# Shaping a minibinder for phage shock protein E

How can a small protein settle against a surface where oily side chains lie beside charged and polar ones? It must cover nonpolar patches without crowding them or stranding polar groups away from water. That is the problem posed by this largely helical site on phage shock protein E from Aquitalea.

Target sequence: MKHLFGALLGGVTAAAFAHRMLSGTTSRLVIDVGSSEEFSTEHIPGARSLPLEQLEQQVASTIPDPATPLTLYCRTGEKARLAAERLRSLGYTHIESVSGMREAMQKLHQLL

Starting binder, 65 residues: MEEDEDRRKLVRLFRIIGRQLLKYKASGKEEDKKKDDKLYRLDMKILLGAVTHKEGMKEYNEILA

In silico complex, binder last:
């Protein structure tokens, strides 16, 4: 039996590291609502991908607890605001959207 | 165990960088904008796990020099 746990540590250490840093302070999740292509090009490490175009299809698996505090970002802010509106309509109650990756990074520093 | 200690030190460095970025944002000086951008890139490396604490601290000190 291959150890998925071990493989995840090796290949996911950066994402797991960022996630543990963020979870240790506030339990807040950082959500990249840009396209899959934008996410692949560059994203805040530890952010979860939830493209605006696939939001209703993916949100329950990506963010299972509607009470989880969320910081949404994209590249220019427009998608993040739209995503926040949709997530609120789906019952997500603690949402903050910011305009871009740099602003999202600034929020991470405020939380740590 | 060494990886956990390195991670904790990296969290401390991340906090130090955050405080420095607040100072540069308030500064408005052009030279501080260059350092701000370099620190943002170091933040990305830290969150990616691309640097050890030793490497990250060395880069931090070089940026501030």
């Amino acid at each position: 039996m291959k150890h998925l746990f071990g493989a995840l540590l090796g290949g996911v250490t950066a994402a797991a590291f960022a996630h543990r840093m963020l979870s240790g302070t506030t339990s807040r999740l950082v959500i990249d609502v840009g396209s899959s292509e934008e996410f692949s090009t560059e994203h805040i490490p530890g952010a979860r991908s939830l493209p605006l175009e696939q939001l209703e299809q993916q949100v329950a698996s990506t963010i299972p607890d509607p009470a989880t505090p969320l910081t949404l970002y994209c590249r220019t802010g427009e998608k993040a605001r739209l995503a926040a509106e949709r997530l609120r309509s789906l019952g997500y109650t603690h949402i903050e959207s910011v305009s871009g990756m740099r602003e999202a990074m600034q929020k991470l520093h405020q939380l740590l | 165990m060494e990886e956990d200690e390195d991670r904790r030190k990296l969290v401390r460095l991340f906090r130090i960088i955050g405080r420095q970025l607040l100072k540069y944002k308030a500064s408005g000086k052009e030279e501080d904008k260059k350092k701000d951008d370099k620190l943002y890139r170091l933040d990305m490396k830290i969150l990616l796990g691309a640097v050890t604490h030793k490497e990250g601290m060395k880069e931090y000190n070089e940026i501030l020099a």

All structures here are computed rather than measured, so read every effect on binding as a prediction. Each trial alters the parent, meaning the best design so far. Substitutions always belong to the binder, and target residues are marked as such.

## Trial 1: F14D/D43S

Problem: F14, in binder helix 1, lies against target M21, M105, L108, H109 and L112. D43, in helix 2, touches target M105 and hydrogen-bonds to H109. How does F14D/D43S affect the bound state?

Solution: It is predicted to be greatly destabilised, and no reliable pose emerges. Lost aromatic packing and a lost hydrogen bond are both plausible causes, but their effects cannot be separated.

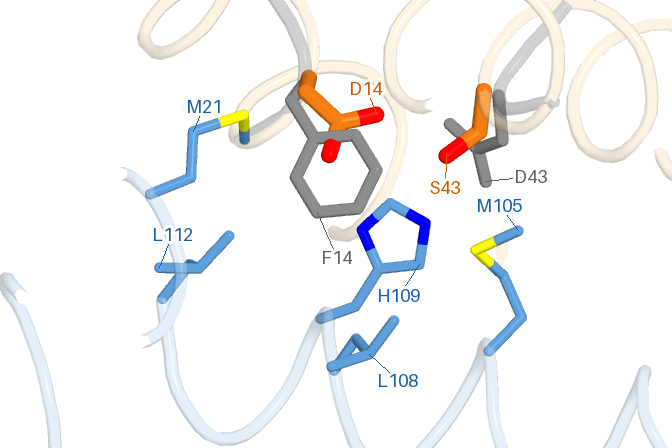
F14D/D43S laid onto the parent's pose, with old side chains gray, new ones orange, and target M21, M105, L108, H109 and L112 blue. The close-ups each come from a single predicted structure, whose polar contacts are dashed; a bond that most other predictions lack is treated as absent in the text.

## Trial 2: L48A

Problem: L48, in helix 2, rests on target P45. Where does L48A stand relative to the parent?

Solution: Ahead in predicted binding, so it is carried forward. Alanine still touches target P45, and its smaller size may fit more comfortably beside that loop.

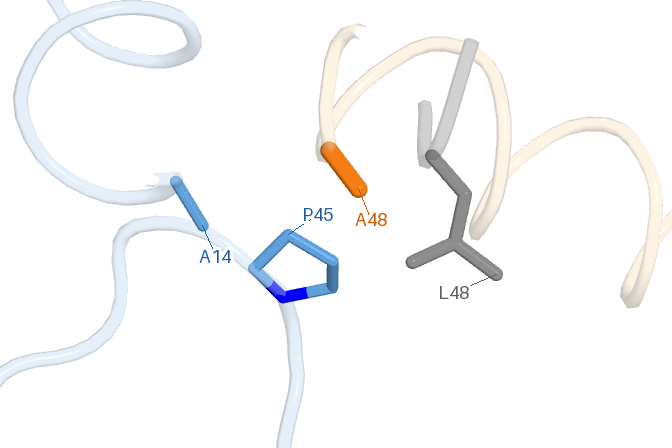
L48A with target A14 and P45.

## Trial 3: G49L

Problem: Binder loop residue G49 only grazes target F17. What effect does G49L have on affinity?

Solution: Predicted affinity falls sharply, and the complex cannot be modelled with confidence. The loop may need glycine's small size or backbone freedom.

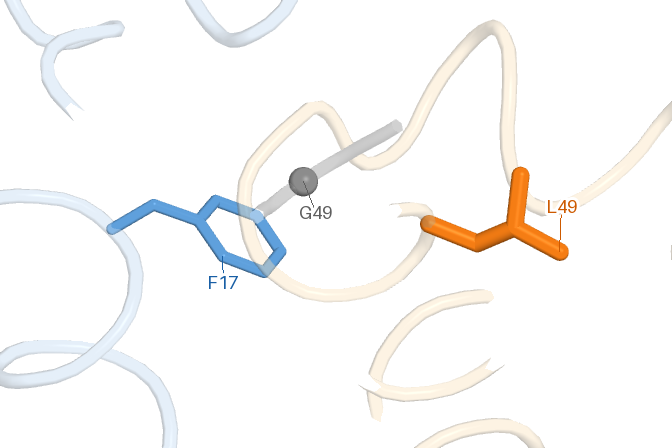
G49L laid onto the parent's pose, with target F17.

## Trial 4: L21Q/Y40F

Problem: L21, in helix 1, brushes target H109, while Y40, in helix 2, meets target M101, R102 and M105. Would you expect L21Q/Y40F to bind less well than the parent?

Solution: No, better binding is predicted, and both substitutions are kept. Q21 hydrogen-bonds to target H109, and F40 retains tyrosine's partners. Binder D36 loses its salt bridge to target R102, which now lies near the like-charged binder R41. The new bond or the less polar ring may outweigh these costs; neither is tested alone.

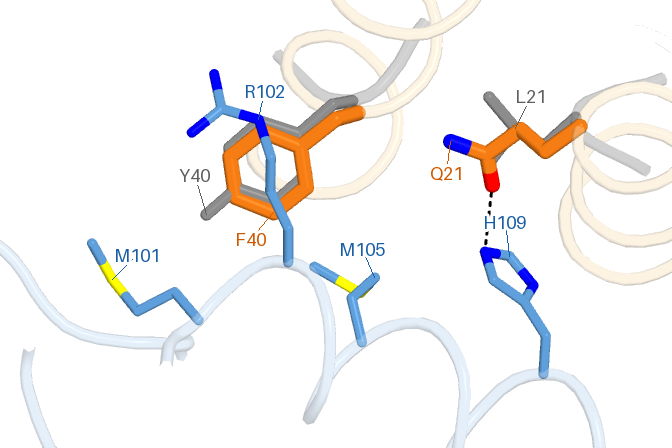
L21Q/Y40F with target M101, R102, M105 and H109.

## Trial 5: L47Y

Problem: L47, in helix 2, nestles among target M21, L22, P45 and M105. What does L47Y do to binding?

Solution: It severely impairs predicted binding. Tyrosine trades target M21 and L22 for A18, I44 and L108. Binder I17 and K25 lose their packing, although D36 regains its salt bridge. The larger ring probably shifts the binder.

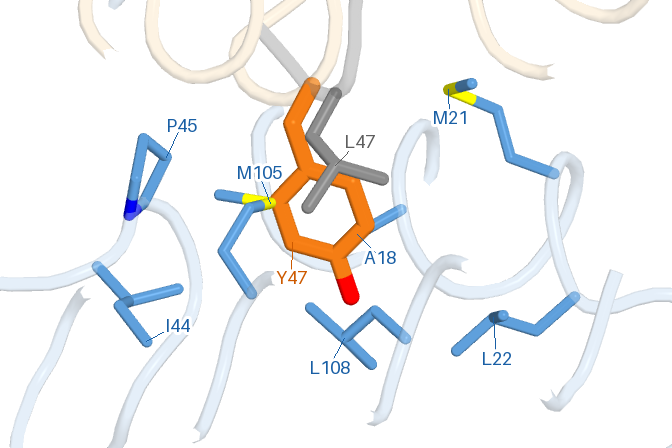
L47Y with target A18, M21, L22, I44, P45, M105 and L108.

## Trial 6: R15K

Problem: R15, in helix 1, touches target L112 and hydrogen-bonds to its backbone. If you try R15K, what do you anticipate?

Solution: Essentially no change in predicted binding, so the parent stays. Lysine keeps the packing without the hydrogen bond, suggesting that bond matters little.

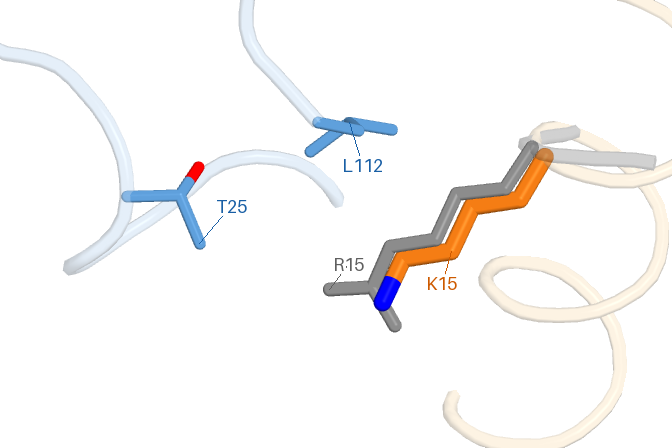
R15K with target T25 and L112.

## Trial 7: Q21I

Problem: Binder Q21 hydrogen-bonds to target H109. How would you characterise the impact of Q21I?

Solution: The modelled bound state is destabilised. Isoleucine, like the original leucine, hardly reaches the histidine and offers no side-chain hydrogen bond. This suggests glutamine's polar tip is useful.

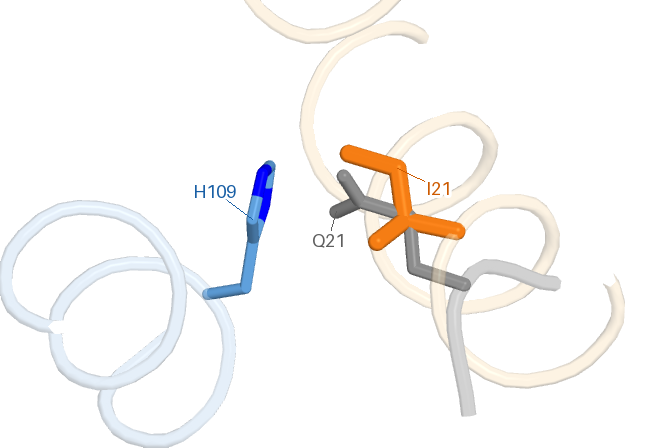
Q21I with target H109.

## Trial 8: F14I

Problem: Binder F14 spans target M21, M105, L108, H109 and L112. Where does F14I rank against the parent?

Solution: Far behind in predicted binding. Isoleucine keeps the backbone hydrogen bond to target H109 but packs only against L112. Binder I17 and M44 also lose contacts. Hydrophobicity apparently cannot replace the ring's reach.

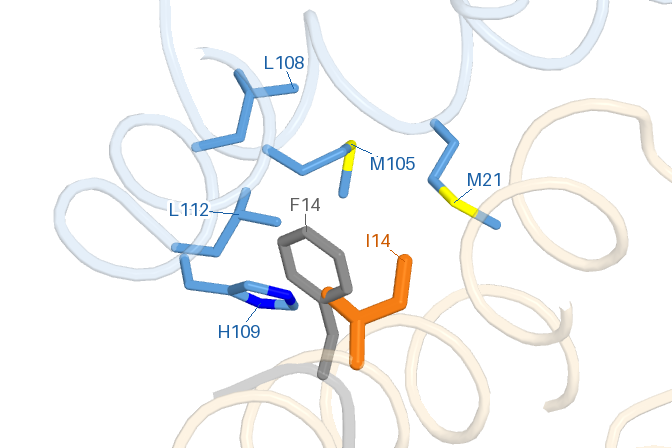
F14I with target M21, M105, L108, H109 and L112.

## Trial 9: K25R

Problem: K25, in helix 1, leans on target Q106. How does affinity respond to K25R?

Solution: No discernible effect is predicted, and lysine stays. Arginine exchanges packing for a hydrogen bond to the same glutamine, seemingly an even trade.

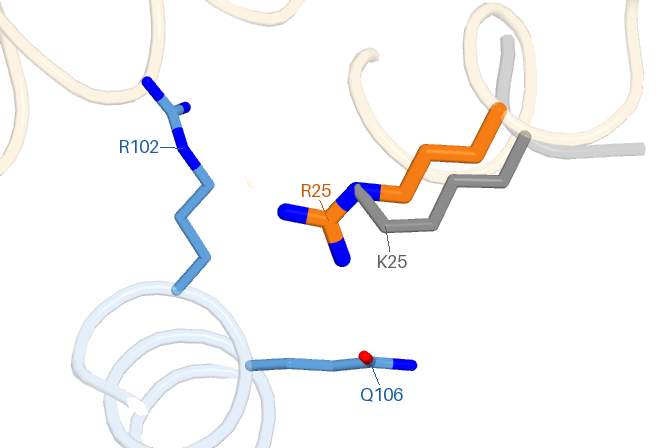
K25R with target R102 and Q106.

## Trial 10: D4E

Problem: D4, early in helix 1, forms a salt bridge with target R20. Would you anticipate weaker binding from D4E?

Solution: No, comparable binding is predicted, and the parent is retained. Glutamate makes no lasting target contact, so the bridge probably contributes little, perhaps because water competes for both charges.

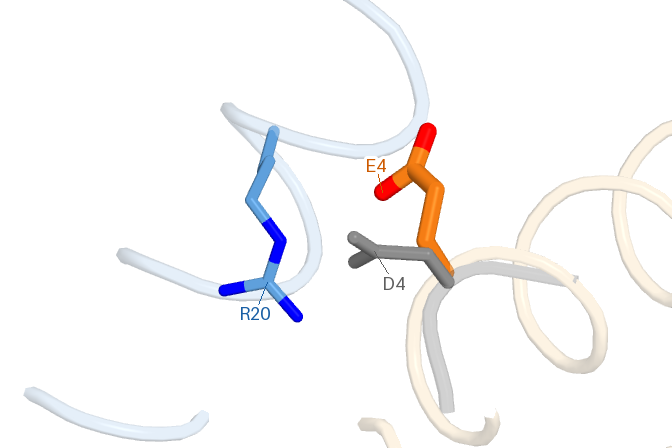
D4E with target R20.

## Trial 11: M44Y

Problem: M44, in helix 2, fits against target E42, I44, P45 and M105. What does M44Y do to binding?

Solution: It greatly weakens predicted binding. Tyrosine hydrogen-bonds to the backbone of target H43 but keeps only P45 as a packing partner. A rigid ring likely cannot follow this surface as flexible methionine does.

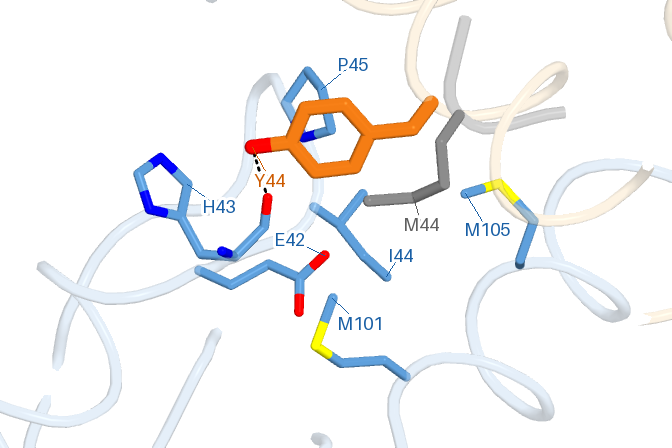
M44Y with target E42, H43, I44, P45, M101 and M105.

## Trial 12: A48V

Problem: Binder A48 touches target P45. What outcome would you expect from A48V?

Solution: A decline in predicted binding. Valine adds contact with target A14, but binder M44 loses target I44. The extra bulk may disturb neighbouring packing.

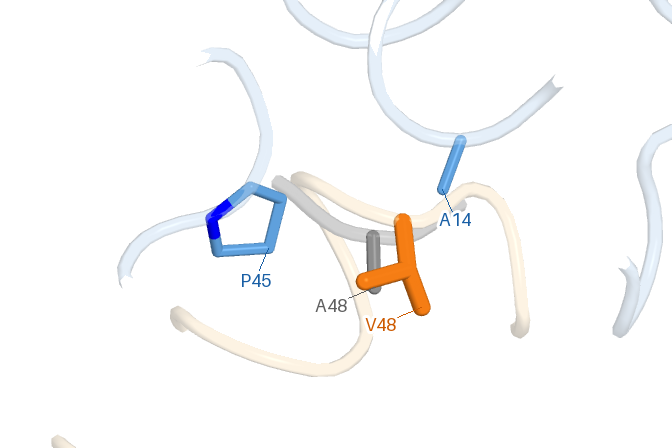
A48V with target A14 and P45.

## Trial 13: V11M/D43H

Problem: V11, in helix 1, contacts target M21. Binder D43 lies against target M105 and H109, hydrogen-bonding to the latter. How does V11M/D43H affect the bound state?

Solution: Strong destabilisation is predicted. Methionine adds target T25, while the new histidine keeps only target M105. Binder F14 loses its hydrogen bond to target H109, and binder R7 and I17 lose some packing. Disruption around target H109 is a likely cause, though either substitution could be responsible.

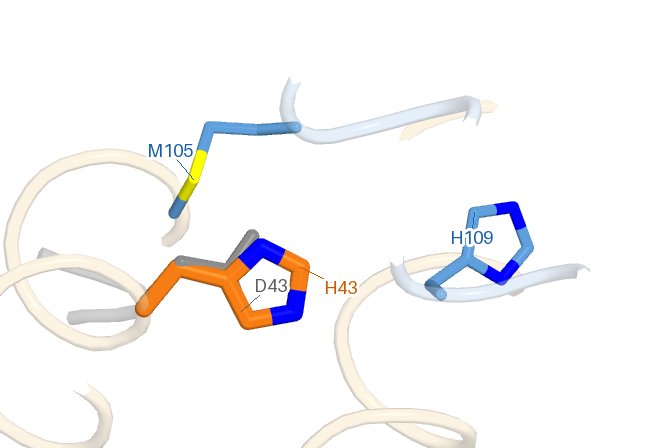
D43H with target M105 and H109.

## Trial 14: F14S

Problem: The ring of binder F14 covers the patch around target M105 and H109. Where does F14S stand against the parent?

Solution: Far behind in computed binding. Serine adds a hydrogen bond to target H109, but the ring's packing vanishes, as do contacts from binder I17, Q21 and K25. A polar bond seems poor compensation.

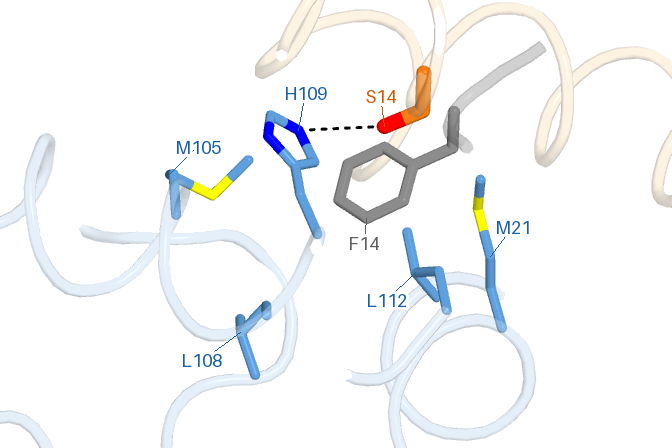
F14S with target M21, M105, L108, H109 and L112.

## Trial 15: M1S

Problem: M1, at the binder's N-terminus, has no persistent target contact. What effect does M1S have on affinity?

Solution: Predicted affinity increases, and M1S joins the parent. Serine makes no steady contact either, so the interface does not explain the gain.

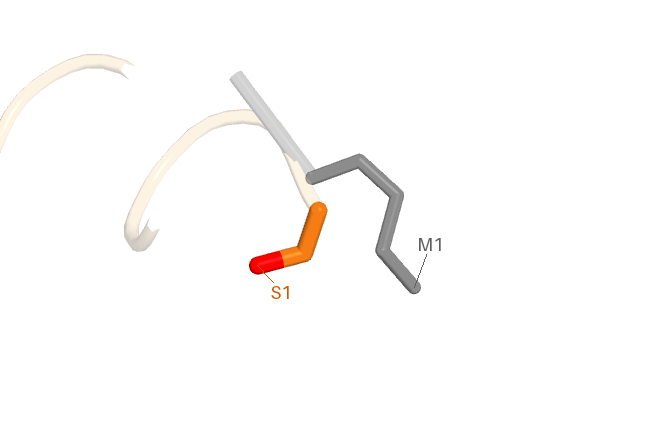
M1S, with no target residue close enough to draw.

## Trial 16: A48Y

Problem: Binder A48 sets its methyl group against target P45. Would you expect A48Y to bind less well?

Solution: Yes, weaker binding is predicted, although tyrosine reaches both target A14 and P45. With leucine and valine also trailing alanine, space here appears limited.

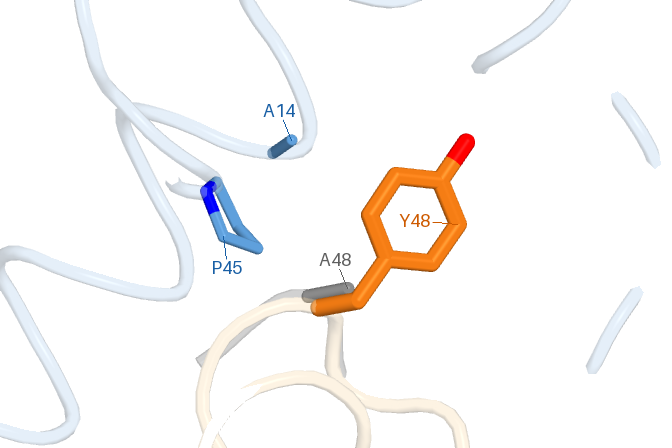
A48Y with target A14 and P45.

## Trial 17: F14I

Problem: With S1 now in the parent, binder F14 still meets target M21, M105, L108, H109 and L112. What does F14I do in this setting?

Solution: It again badly impairs predicted binding. Isoleucine retains the backbone hydrogen bond but packs only against target M21 and L112, and binder I17 and M44 lose contacts. The ring probably helps seat both helices.

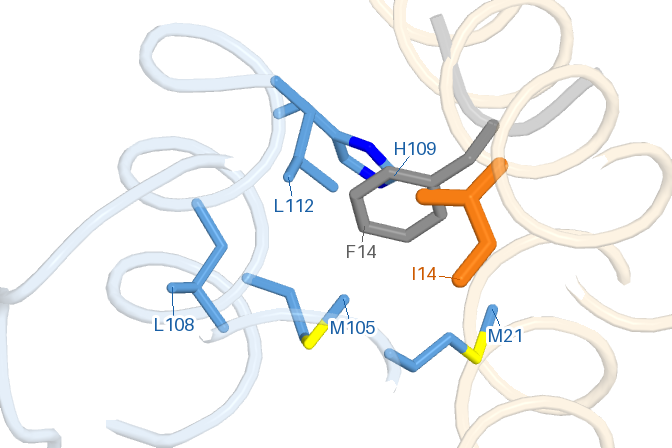
F14I with target M21, M105, L108, H109 and L112.

## Trial 18: R7M

Problem: R7, in helix 1, touches target M21 and the similarly charged R20. If you try R7M, what follows?

Solution: Essentially no predicted change, so arginine remains. Methionine removes the charge pairing and adds target F17, while binder L47 gains a backbone hydrogen bond with target A18. The contacts do not explain why no benefit follows.

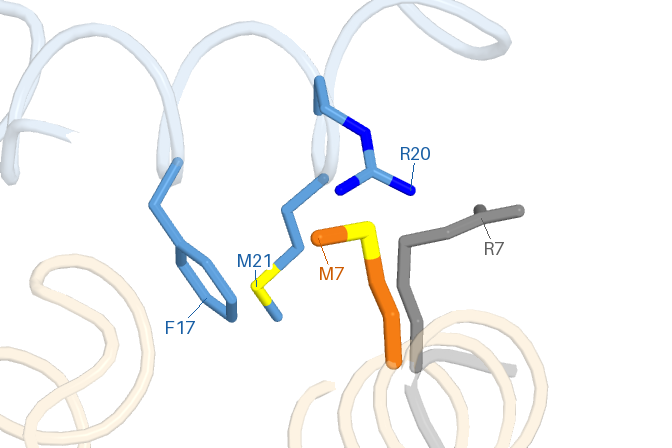
R7M with target F17, R20 and M21.

## Trial 19: L10W/F14N

Problem: L10, in helix 1, rests on target F17, and binder F14 occupies the patch beside target H109. How would you characterise the impact of L10W/F14N?

Solution: The modelled bound state is greatly destabilised. Tryptophan leaves target F17 for M21, L22, T25 and L112. Asparagine hydrogen-bonds to target H109 but misses M21, M105 and L108. Binder R7, V11 and I17 also lose packing. Removing phenylalanine could suffice to explain this, leaving tryptophan's own effect unknown.

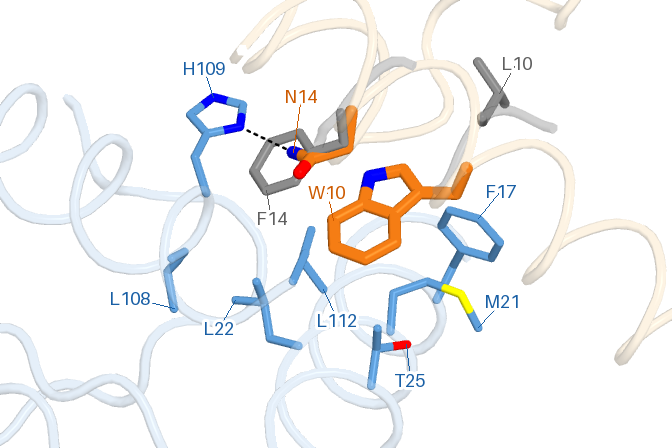
L10W/F14N with target F17, M21, L22, T25, L108, H109 and L112.

## What this target wants from a binder

The best design carries M1S/L21Q/Y40F/L48A and is predicted to bind far better than the start.

Final sequence: SEEDEDRRKLVRLFRIIGRQQLKYKASGKEEDKKKDDKLFRLDMKILAGAVTHKEGMKEYNEILA

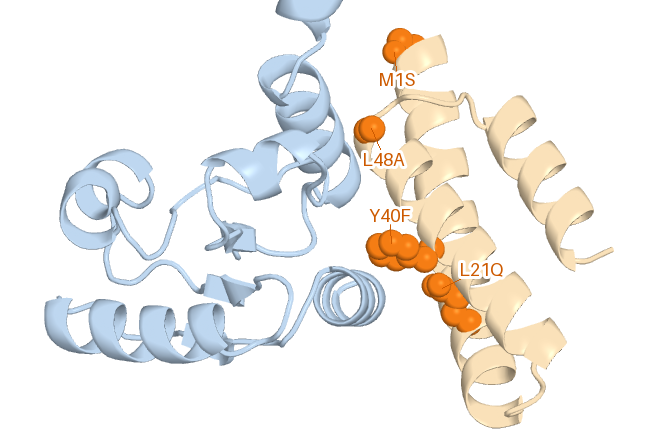
The final complex, with the target pale blue, the binder pale orange and side chains that differ from the start as orange spheres.

The predictions favor a closely fitted nonpolar core: phenylalanine at binder position 14, flexible methionine at 44 and leucine at 47, all meeting target M105. Binder F40 adjoins them, though its separate benefit is untested. Target H109 appears to prefer polar partners, namely binder Q21 and, less certainly, D43.

They also favor small residues where helix 2 ends, alanine at 48 and glycine at 49, and, for unclear reasons, serine at 1. Binder positions 4, 7, 15 and 25 tolerate the substitutions tried. To preserve predicted binding, avoid removing the ring at 14, placing tyrosine at 44 or 47, or adding bulk at 48 or 49.